# Changing a nanobody against a heavy-metal-associated domain

The nanobody covered a surface made mostly of β-strands, with an adjoining loop and the edge of a helix, on a heavy-metal-associated domain-containing protein from Bacteroidota. All structures and effects on binding were computed from predicted interfaces, and none was measured.

Target: MRTILLFMSLFVALNINAQDKGVKTATIAVKGNCEECKKRIENAADIKGVKLAVWDETTQAVTVTYKTDKVTLEQIEKAIAASGHDVGSIKGNDVSYNKLPSCCKYRDKKCELPKK

Starting nanobody: QVQLQESGGGLVQAGGSLRLSCAASGRTDSIITMGWFRQAPGKEREFVAAVGVLAGSPYNADSVKGRFTISRDNAKNTVSLQMNSLKPEDTAVYYCAATVLRSLRRTAKYYWGQGTQVTVSS

The two are predicted to dock like this:
């Protein structure tokens, strides 16, 4: 009985050590113009295995934290591109892009947001 | 806090090259992205190039693709911007920036250098 419990404890310890290697943070270029773009990008990036996604308009990039045993960076990129946003070298899906609100039409330079 | 020290600005003829450098100090372990922005007289500050400190490929604004290359030295918390084939339109104050992620607020906080002047003469 106690010998089996010791083996179970050892397996738990090994799993804990593997957890540190199973999570990565990466910064991916993602084009967008506004707060609605931020929400859309972050929602699109939030697929199974993604723990956090934060898009920033100023750097034109999303920072993602994800479980490497559940999702790849390529899968996250493809999910964002499917929503109509350009991701790294991947062009956003044209059909999805054309359905974006005018504020999010970043290929036309920028949203018509009030300037200062 | 995070402090940024820029170097390498100056005057160069069109077609020439210049290399900017930026060193981060202070609480650098929280930095997720470092990069460069620029502001020409009478214009808004614009993004030039950046790279993730932890992971991610370098990326550039379209206006400088093929001419500017950002590189990172994690051991020194330094980023460099190699600027080739310079044009008069590249004349601006160049600012180093570092971002720290505010996970609970789902936002980024920025730290800025004081800027370095790059002037490209025709």
């Amino acid at each position: 009985m106690r010998t089996i419990l010791l083996f179970m404890s050892l397996f738990v310890a090994l799993n804990i050590n593997a957890q540190d290697k199973g999570v990565k943070t990466a910064t991916i270029a993602v084009k967008g113009n506004c707060e609605e773009c931020k929400k859309r990008i972050e929602n699109a990036a939030d697929i199974k295995g993604v723990k956090l996604a934060v898009w920033d308009e100023t750097t034109q990039a999303v920072t993602v934290t994800y479980k490497t045993d559940k999702v790849t960076l390529e899968q996250i990129e493809k999910a964002i591109a499917a929503s109509g946003h350009d991701v790294g070298s991947i062009k956003g899906n044209d059909v999805s892009y054309n359905k974006l609100p005018s504020c999010c039409k970043y290929r036309d330079k920028k949203c018509e947001l009030p300037k200062k | 806090q995070v402090q940024l020290q820029e170097s390498g600005g100056g005057l160069v003829q069109a077609g020439g090259s210049l290399r900017l450098s930026c060193a981060a100090s202070g609480r650098t372990d929280s930095i997720i992205t470092m990069g460069w922005f620029r502001q020409a007289p009478g214009k808004e500050r614009e993004f030039v190039a950046a790279v993730g400190v932890l992971a991610g490929s370098p990326y550039n604004a379209d206006s400088v693709k093929g001419r500017f290359t950002i590189s990172r030295d994690n051991a020194k918390n330094t980023v460099s911007l190699q600027m080739n084939s310079l044009k008069p339109e590249d004349t601006a104050v160049y600012y180093c920036a570092a971002t720290v992620l505010r996970s609970l607020r789902r936002t980024a906080k920025y730290y800025w250098g004081q800027g370095t002047q790059v002037t490209v003469s025709s």

Numbering runs sequentially along each chain, with no antibody scheme applied. Every change was made in the nanobody.

## Round 1: I32V, S57L

I32 in CDR1 rested against target T63, and S57 in CDR2 grazed target T27. Computationally, the variant bound comparably to the starting design, which was kept. V32 and L57 made the same contacts, suggesting that the smaller valine was enough to cover target T63.

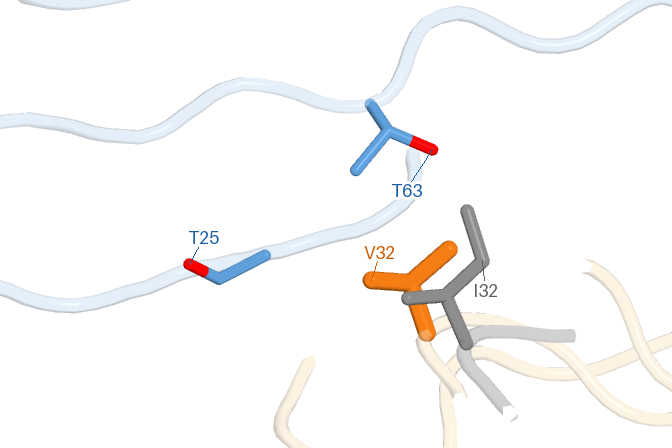
I32V near target T25 and T63, with the old side chain gray, the new one orange and target residues blue. Here and below, any dashes link polar atoms that lie close in one sampled model; a bond that most other predictions lack is treated as absent in the text.

## Round 2: T33F, L101M, T107Y

T33 in CDR1 hydrogen-bonded to target T27. In CDR3, L101 lay against target V54 and T63, and T107 brushed V54. The computed outcome was strongly negative for binding, and the changes were dropped. No reliable pose emerged. Phenylalanine cannot replace threonine's hydroxyl and may have crowded the strand, though the other changes could have contributed.

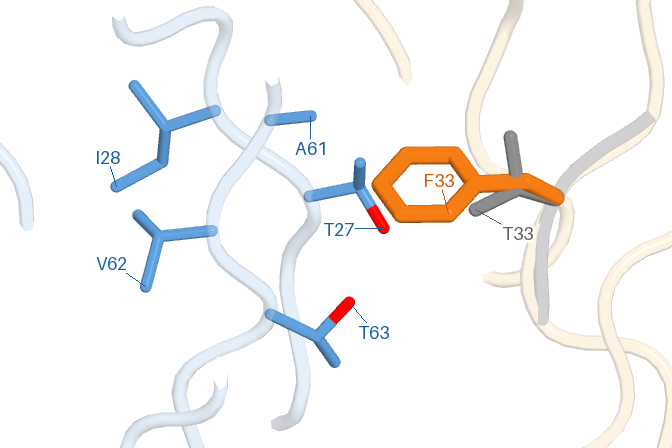
T33F, overlaid on the earlier pose, near target T27, A61 and T63.

## Round 3: Y59M, T99R

Y59 in CDR2 covered target A29 and A61 and hydrogen-bonded to the backbone of target T59, which T99 in CDR3 hardly reached. There was reason to expect much weaker binding, so neither change was kept. The binder's placement became uncertain. Methionine lacks the flat ring and hydroxyl that probably suited this patch.

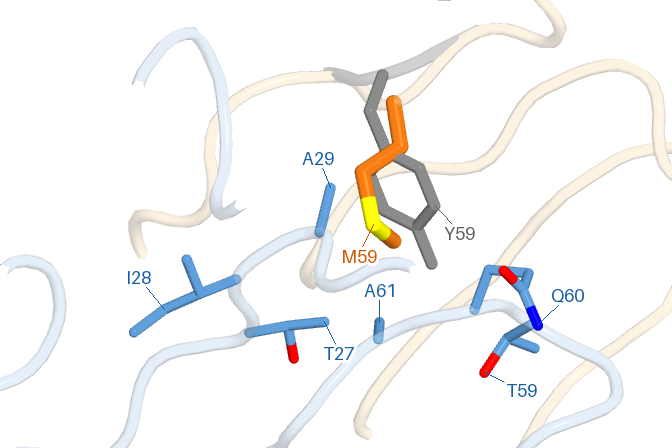
Y59M, overlaid on the earlier pose, near target A29, T59 and A61.

## Round 4: I32E, L54V

I32 contacted target T63, and L54 in CDR2 leaned on target T25. The variant showed poorer predicted binding and was set aside. It had no dependable pose. Partly burying a charge at position 32 could have been costly, but valine's effect was not separated.

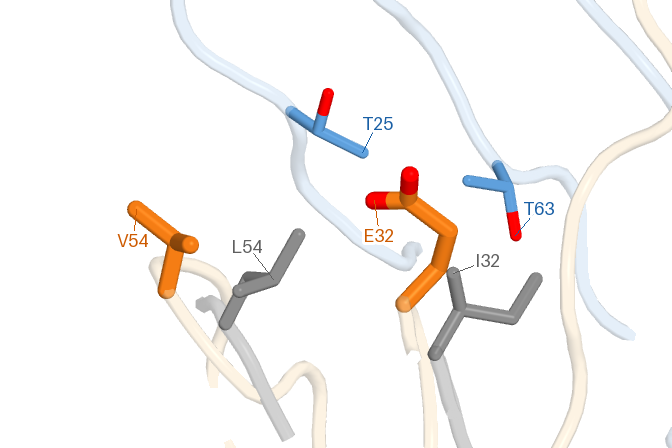
I32E and L54V near target T25 and T63.

## Round 5: K109E, Y110N

In CDR3, K109 had no lasting target contact. Y110 lay across target D56, T58 and T59, hydrogen-bonding to D56 and the T59 backbone. Computationally, the variant bound more favorably than the starting design and became the best design so far.

N110 kept the bond to target D56 and the contact with T58, while E109 made no steady contact. Binder I32 gained a backbone hydrogen bond to target T27, and framework W112 met target T58. Binder R106 lost its contacts with target K38 and V54. A smaller residue at 110 may have let the binder settle differently, although the charge reversal could also have mattered.

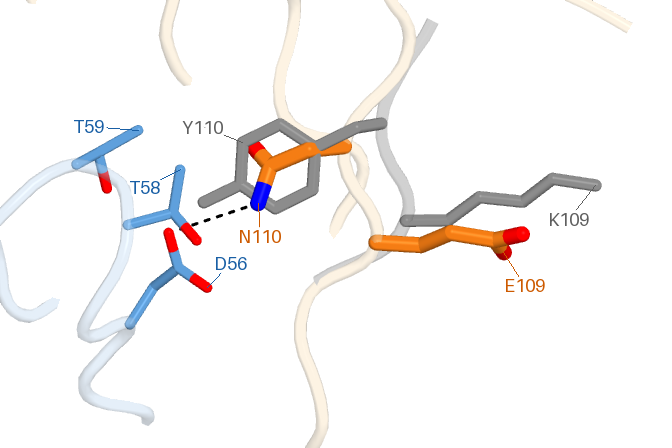
Y110N and K109E with target D56, T58 and T59.

## Round 6: G56T, S103G, R106N

G56 in CDR2 skimmed target T27. In CDR3, S103 grazed target L52 and R106 rested on it. Against the best design so far, the computed outcome was heavily negative, and the variant was discarded. No convincing pose was found. Replacing one glycine and introducing another may have disturbed both loops.

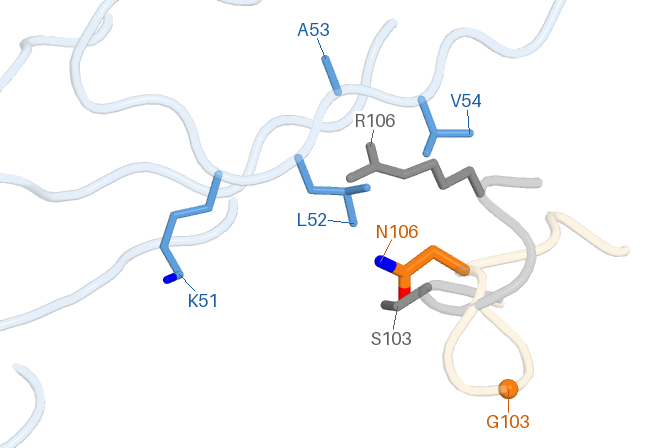
R106N and S103G, overlaid on the earlier pose, near target L52 and V54.

## Round 7: G56K, Y59Q, T107I

G56 and T107 only brushed target T27 and V54, respectively, while Y59 held the target's A29, T59 and A61 patch. Binding was expected to be far weaker, and nothing was carried forward. The complex could not be modelled reliably. Glutamine can hydrogen-bond but probably covers alanines poorly, and losing glycine was another possible cause.

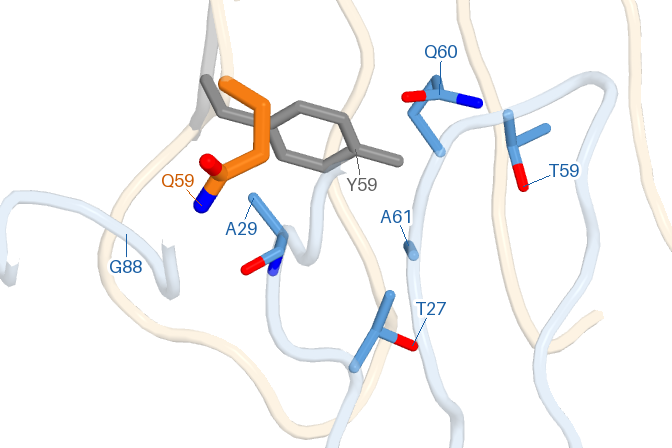
Y59Q, overlaid on the earlier pose, near target A29, T59 and A61.

## Round 8: L54E, A55E

In CDR2, L54 touched target T25. A55 sat against target A26 and made a backbone-to-backbone hydrogen bond with T27. The variant showed better predicted binding and became the best design so far.

E54 lay against target K24 and bonded to the T25 backbone. E55 paired its backbone with target T25 and T27, contacted A26 and L73, and hydrogen-bonded to Y66. Binder R106 regained its backbone bond to target K38, while N110 left target T58. The glutamates probably helped by extending the pairing along the strand and reaching polar partners beyond leucine's and alanine's means.

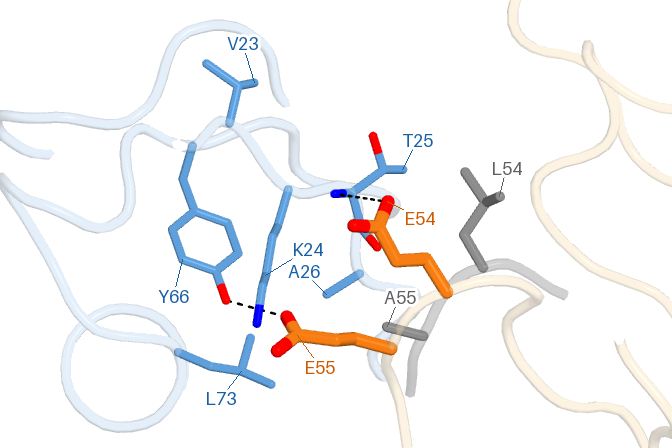
A55E and L54E near target K24, T25, A26, Y66 and L73.

## Round 9: T33R, L101N, R106G

T33 touched and hydrogen-bonded to target T27, L101 covered target L52, V54 and T63, and R106 had its backbone bond to target K38. Computationally, the variant bound far less favorably than the best design so far and was dropped. Its pose was uncertain. Arginine may have been too large at 33, and asparagine too polar for the patch beneath 101.

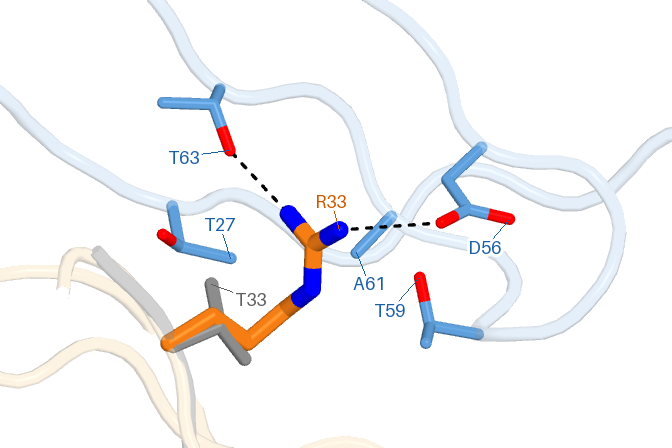
T33R near target T27, A61 and T63.

## Round 10: G56E, Y59A, T107V

G56 and T107 still made only glancing contact, and Y59 still spanned target A29, T59 and A61. The computed outcome was sharply negative for binding, so the changes were discarded. No pose was trustworthy. Alanine likely left the tyrosine's patch uncovered, though glycine was again lost too.

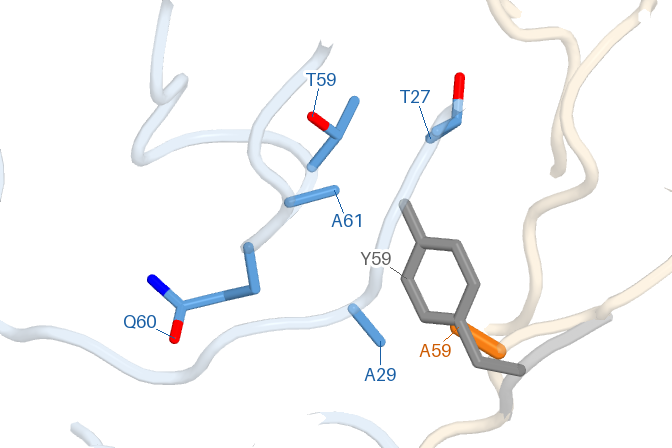
Y59A, overlaid on the earlier pose, near target A29, T59 and A61.

## Round 11: E54D, Y59F

E54 contacted target K24 and bonded to the T25 backbone, while Y59 covered the target alanines and bonded to the T59 backbone. There was reason to expect weaker binding, and the variant was not kept.

D54 retained its bond but rested on target T25 instead of K24. F59 lay on target T27, A29 and A61 without a hydrogen bond. The ring apparently preserved the pose, while the missing hydroxyl or the shorter acid may explain the decline.

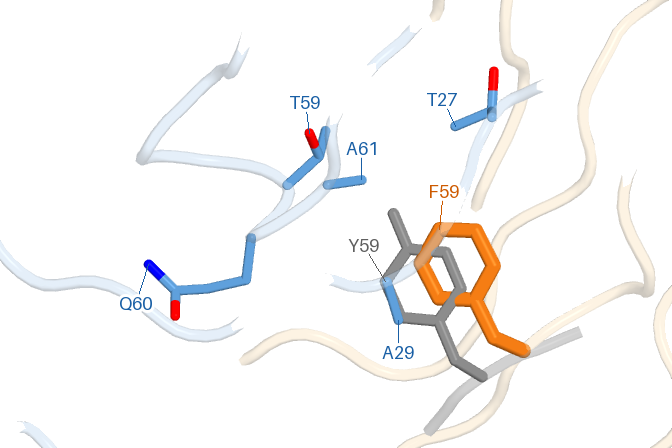
Y59F near target T27, A29, T59 and A61.

## Round 12: E54F, R106H

E54 engaged target K24 and T25, and R106 made its backbone bond to target K38. The variant showed essentially unchanged predicted binding and was not adopted.

F54 rested on target T25, and H106 kept the K38 bond while adding contact with target V54. Binder E55 lost its bond to target Y66. Gains and losses may have cancelled, but neither original charge seemed essential.

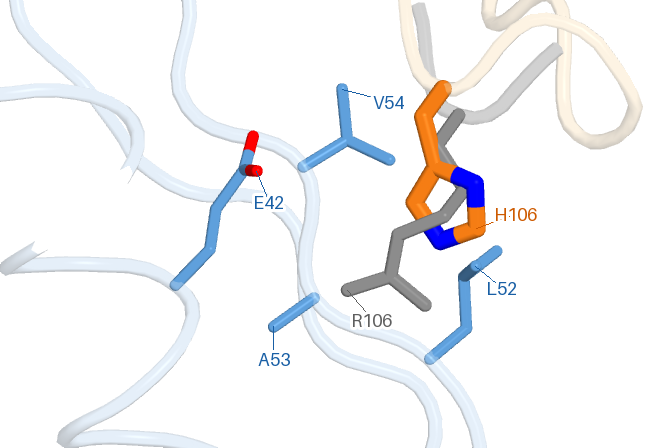
R106H near target E42, L52 and V54.

## Round 13: E55W, G56N

E55 paired with the target strand and reached Y66 and L73, while G56 skimmed target T27. Computationally, the variant bound much less favorably than the best design so far and was dropped.

The pose shifted. W55 touched only target K24, and N56 had no steady contact. Binder I32 lost its bond to target T27. Binder Y59 moved from target T59 and A61 toward I28, and framework F37 met target T59. Tryptophan's bulk or the loss of glycine probably disrupted the strand pairing.

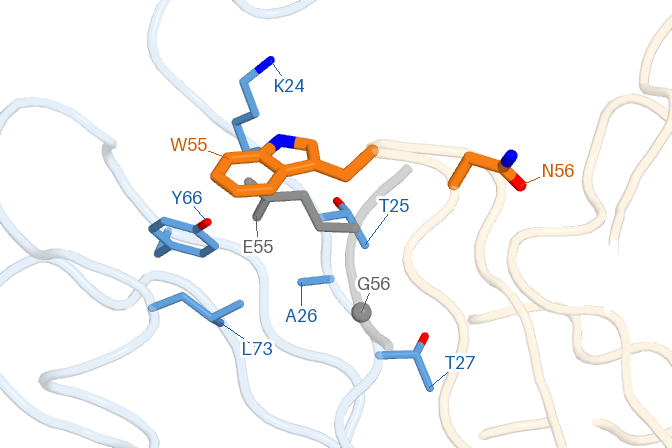
E55W and G56N near target K24, T25, T27 and Y66.

## Round 14: T33S, T107K

T33 contacted and hydrogen-bonded to target T27, and T107 grazed target V54. The computed outcome was flat for binding, leaving the best design so far in place.

S33 touched target T27 without the bond, K107 remained peripheral, and binder F37 gained contact with target T59. Small size at 33 thus seemed to matter more than the hydrogen bond.

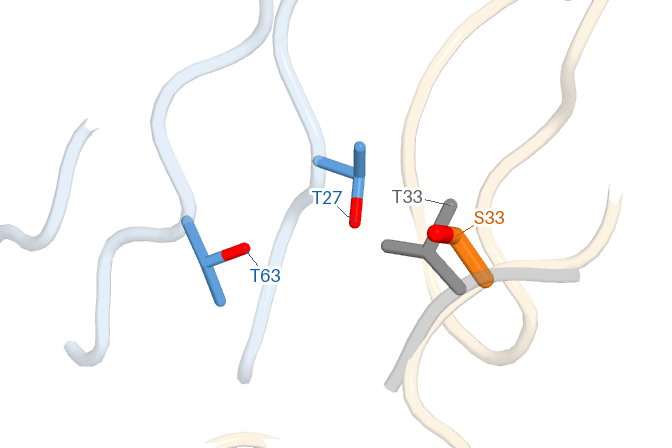
T33S near target T27 and T63.

## Round 15: Y59V, R106Q

Y59 held target A29, T59 and A61, and R106 had its backbone bond to target K38. Binding was expected to be much weaker, and the variant was discarded. No reliable pose remained. As with the other nonaromatic replacements at 59, losing the ring was a plausible cause, though glutamine may have contributed.

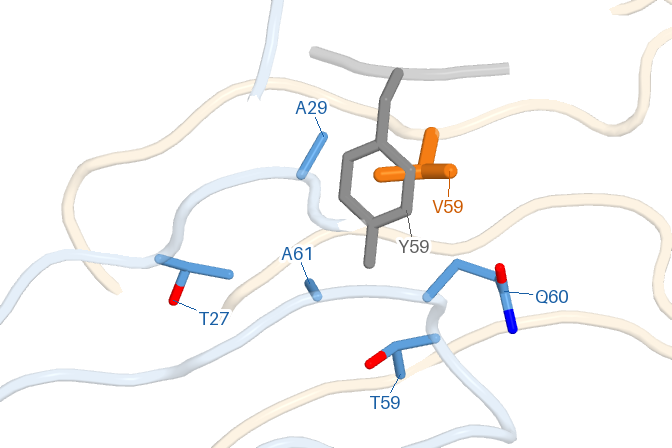
Y59V, overlaid on the earlier pose, near target A29, T59 and A61.

## Round 16: I32V, R106K, N110H

I32 lay on target T25 and T63 with a backbone bond to T27. R106 had its backbone bond to target K38, and N110 hydrogen-bonded to target D56. The variant showed better predicted binding and became the best design so far.

All those contacts persisted, while K106 added contact with target L52 and H110 with target T58. This extra packing may explain the gain, although no change was tested alone.

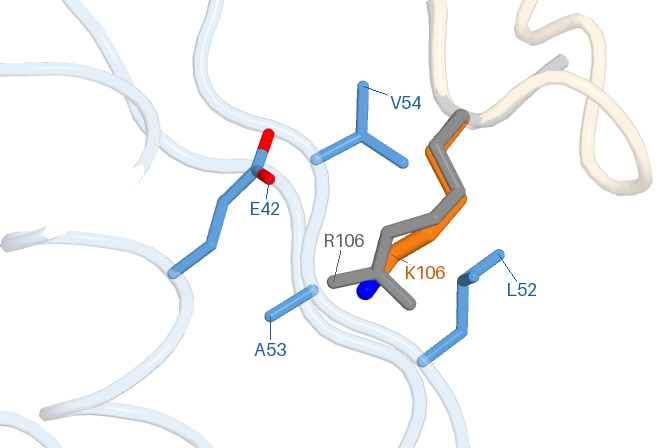
R106K near target E42, L52 and V54.

## The final design

The round 16 design was the best overall, with a confidently modelled interface and far better predicted binding than the start. It carried I32V, L54E, A55E, R106K, K109E and Y110H.

Final nanobody: QVQLQESGGGLVQAGGSLRLSCAASGRTDSIVTMGWFRQAPGKEREFVAAVGVEEGSPYNADSVKGRFTISRDNAKNTVSLQMNSLKPEDTAVYYCAATVLRSLRKTAEHYWGQGTQVTVSS

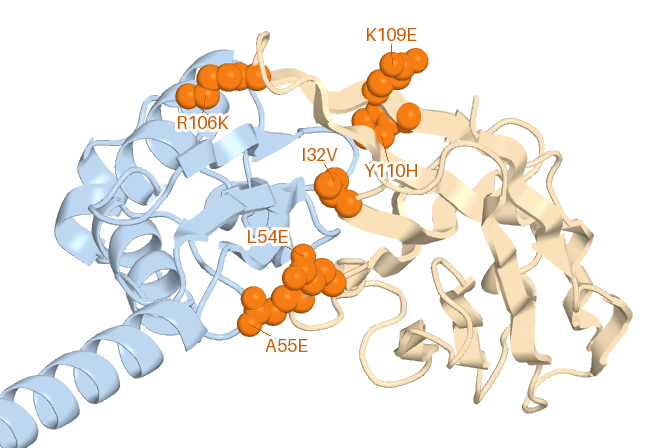
The final complex, with the target pale blue, the binder pale orange and changed side chains as orange spheres.

## What the target wants

The predictions favored backbone pairing with target T25 and T27, supported by valine or isoleucine at binder position 32, a small residue at 33, and glutamates at 54 and 55. Of those glutamates, E55 reached target Y66 and L73, while E54 seemed more replaceable. Tyrosine was favored at binder 59, with its ring over target A29 and A61 and a hydrogen bond to the T59 backbone.

In CDR3, they favored leucine at 101 over target V54 and T63, lysine, arginine or histidine at 106, and a compact hydrogen-bond donor at 110 facing target D56. Binder A108 also lay against target D56, framework F37 and W112 flanked target T58, and binder D62 formed a salt bridge with target K31.

The predictions disfavored bulk at binder 33 or 55, charge at 32, and replacing G56, Y59 or L101. Because changes always came in groups, each of these preferences remains an inference.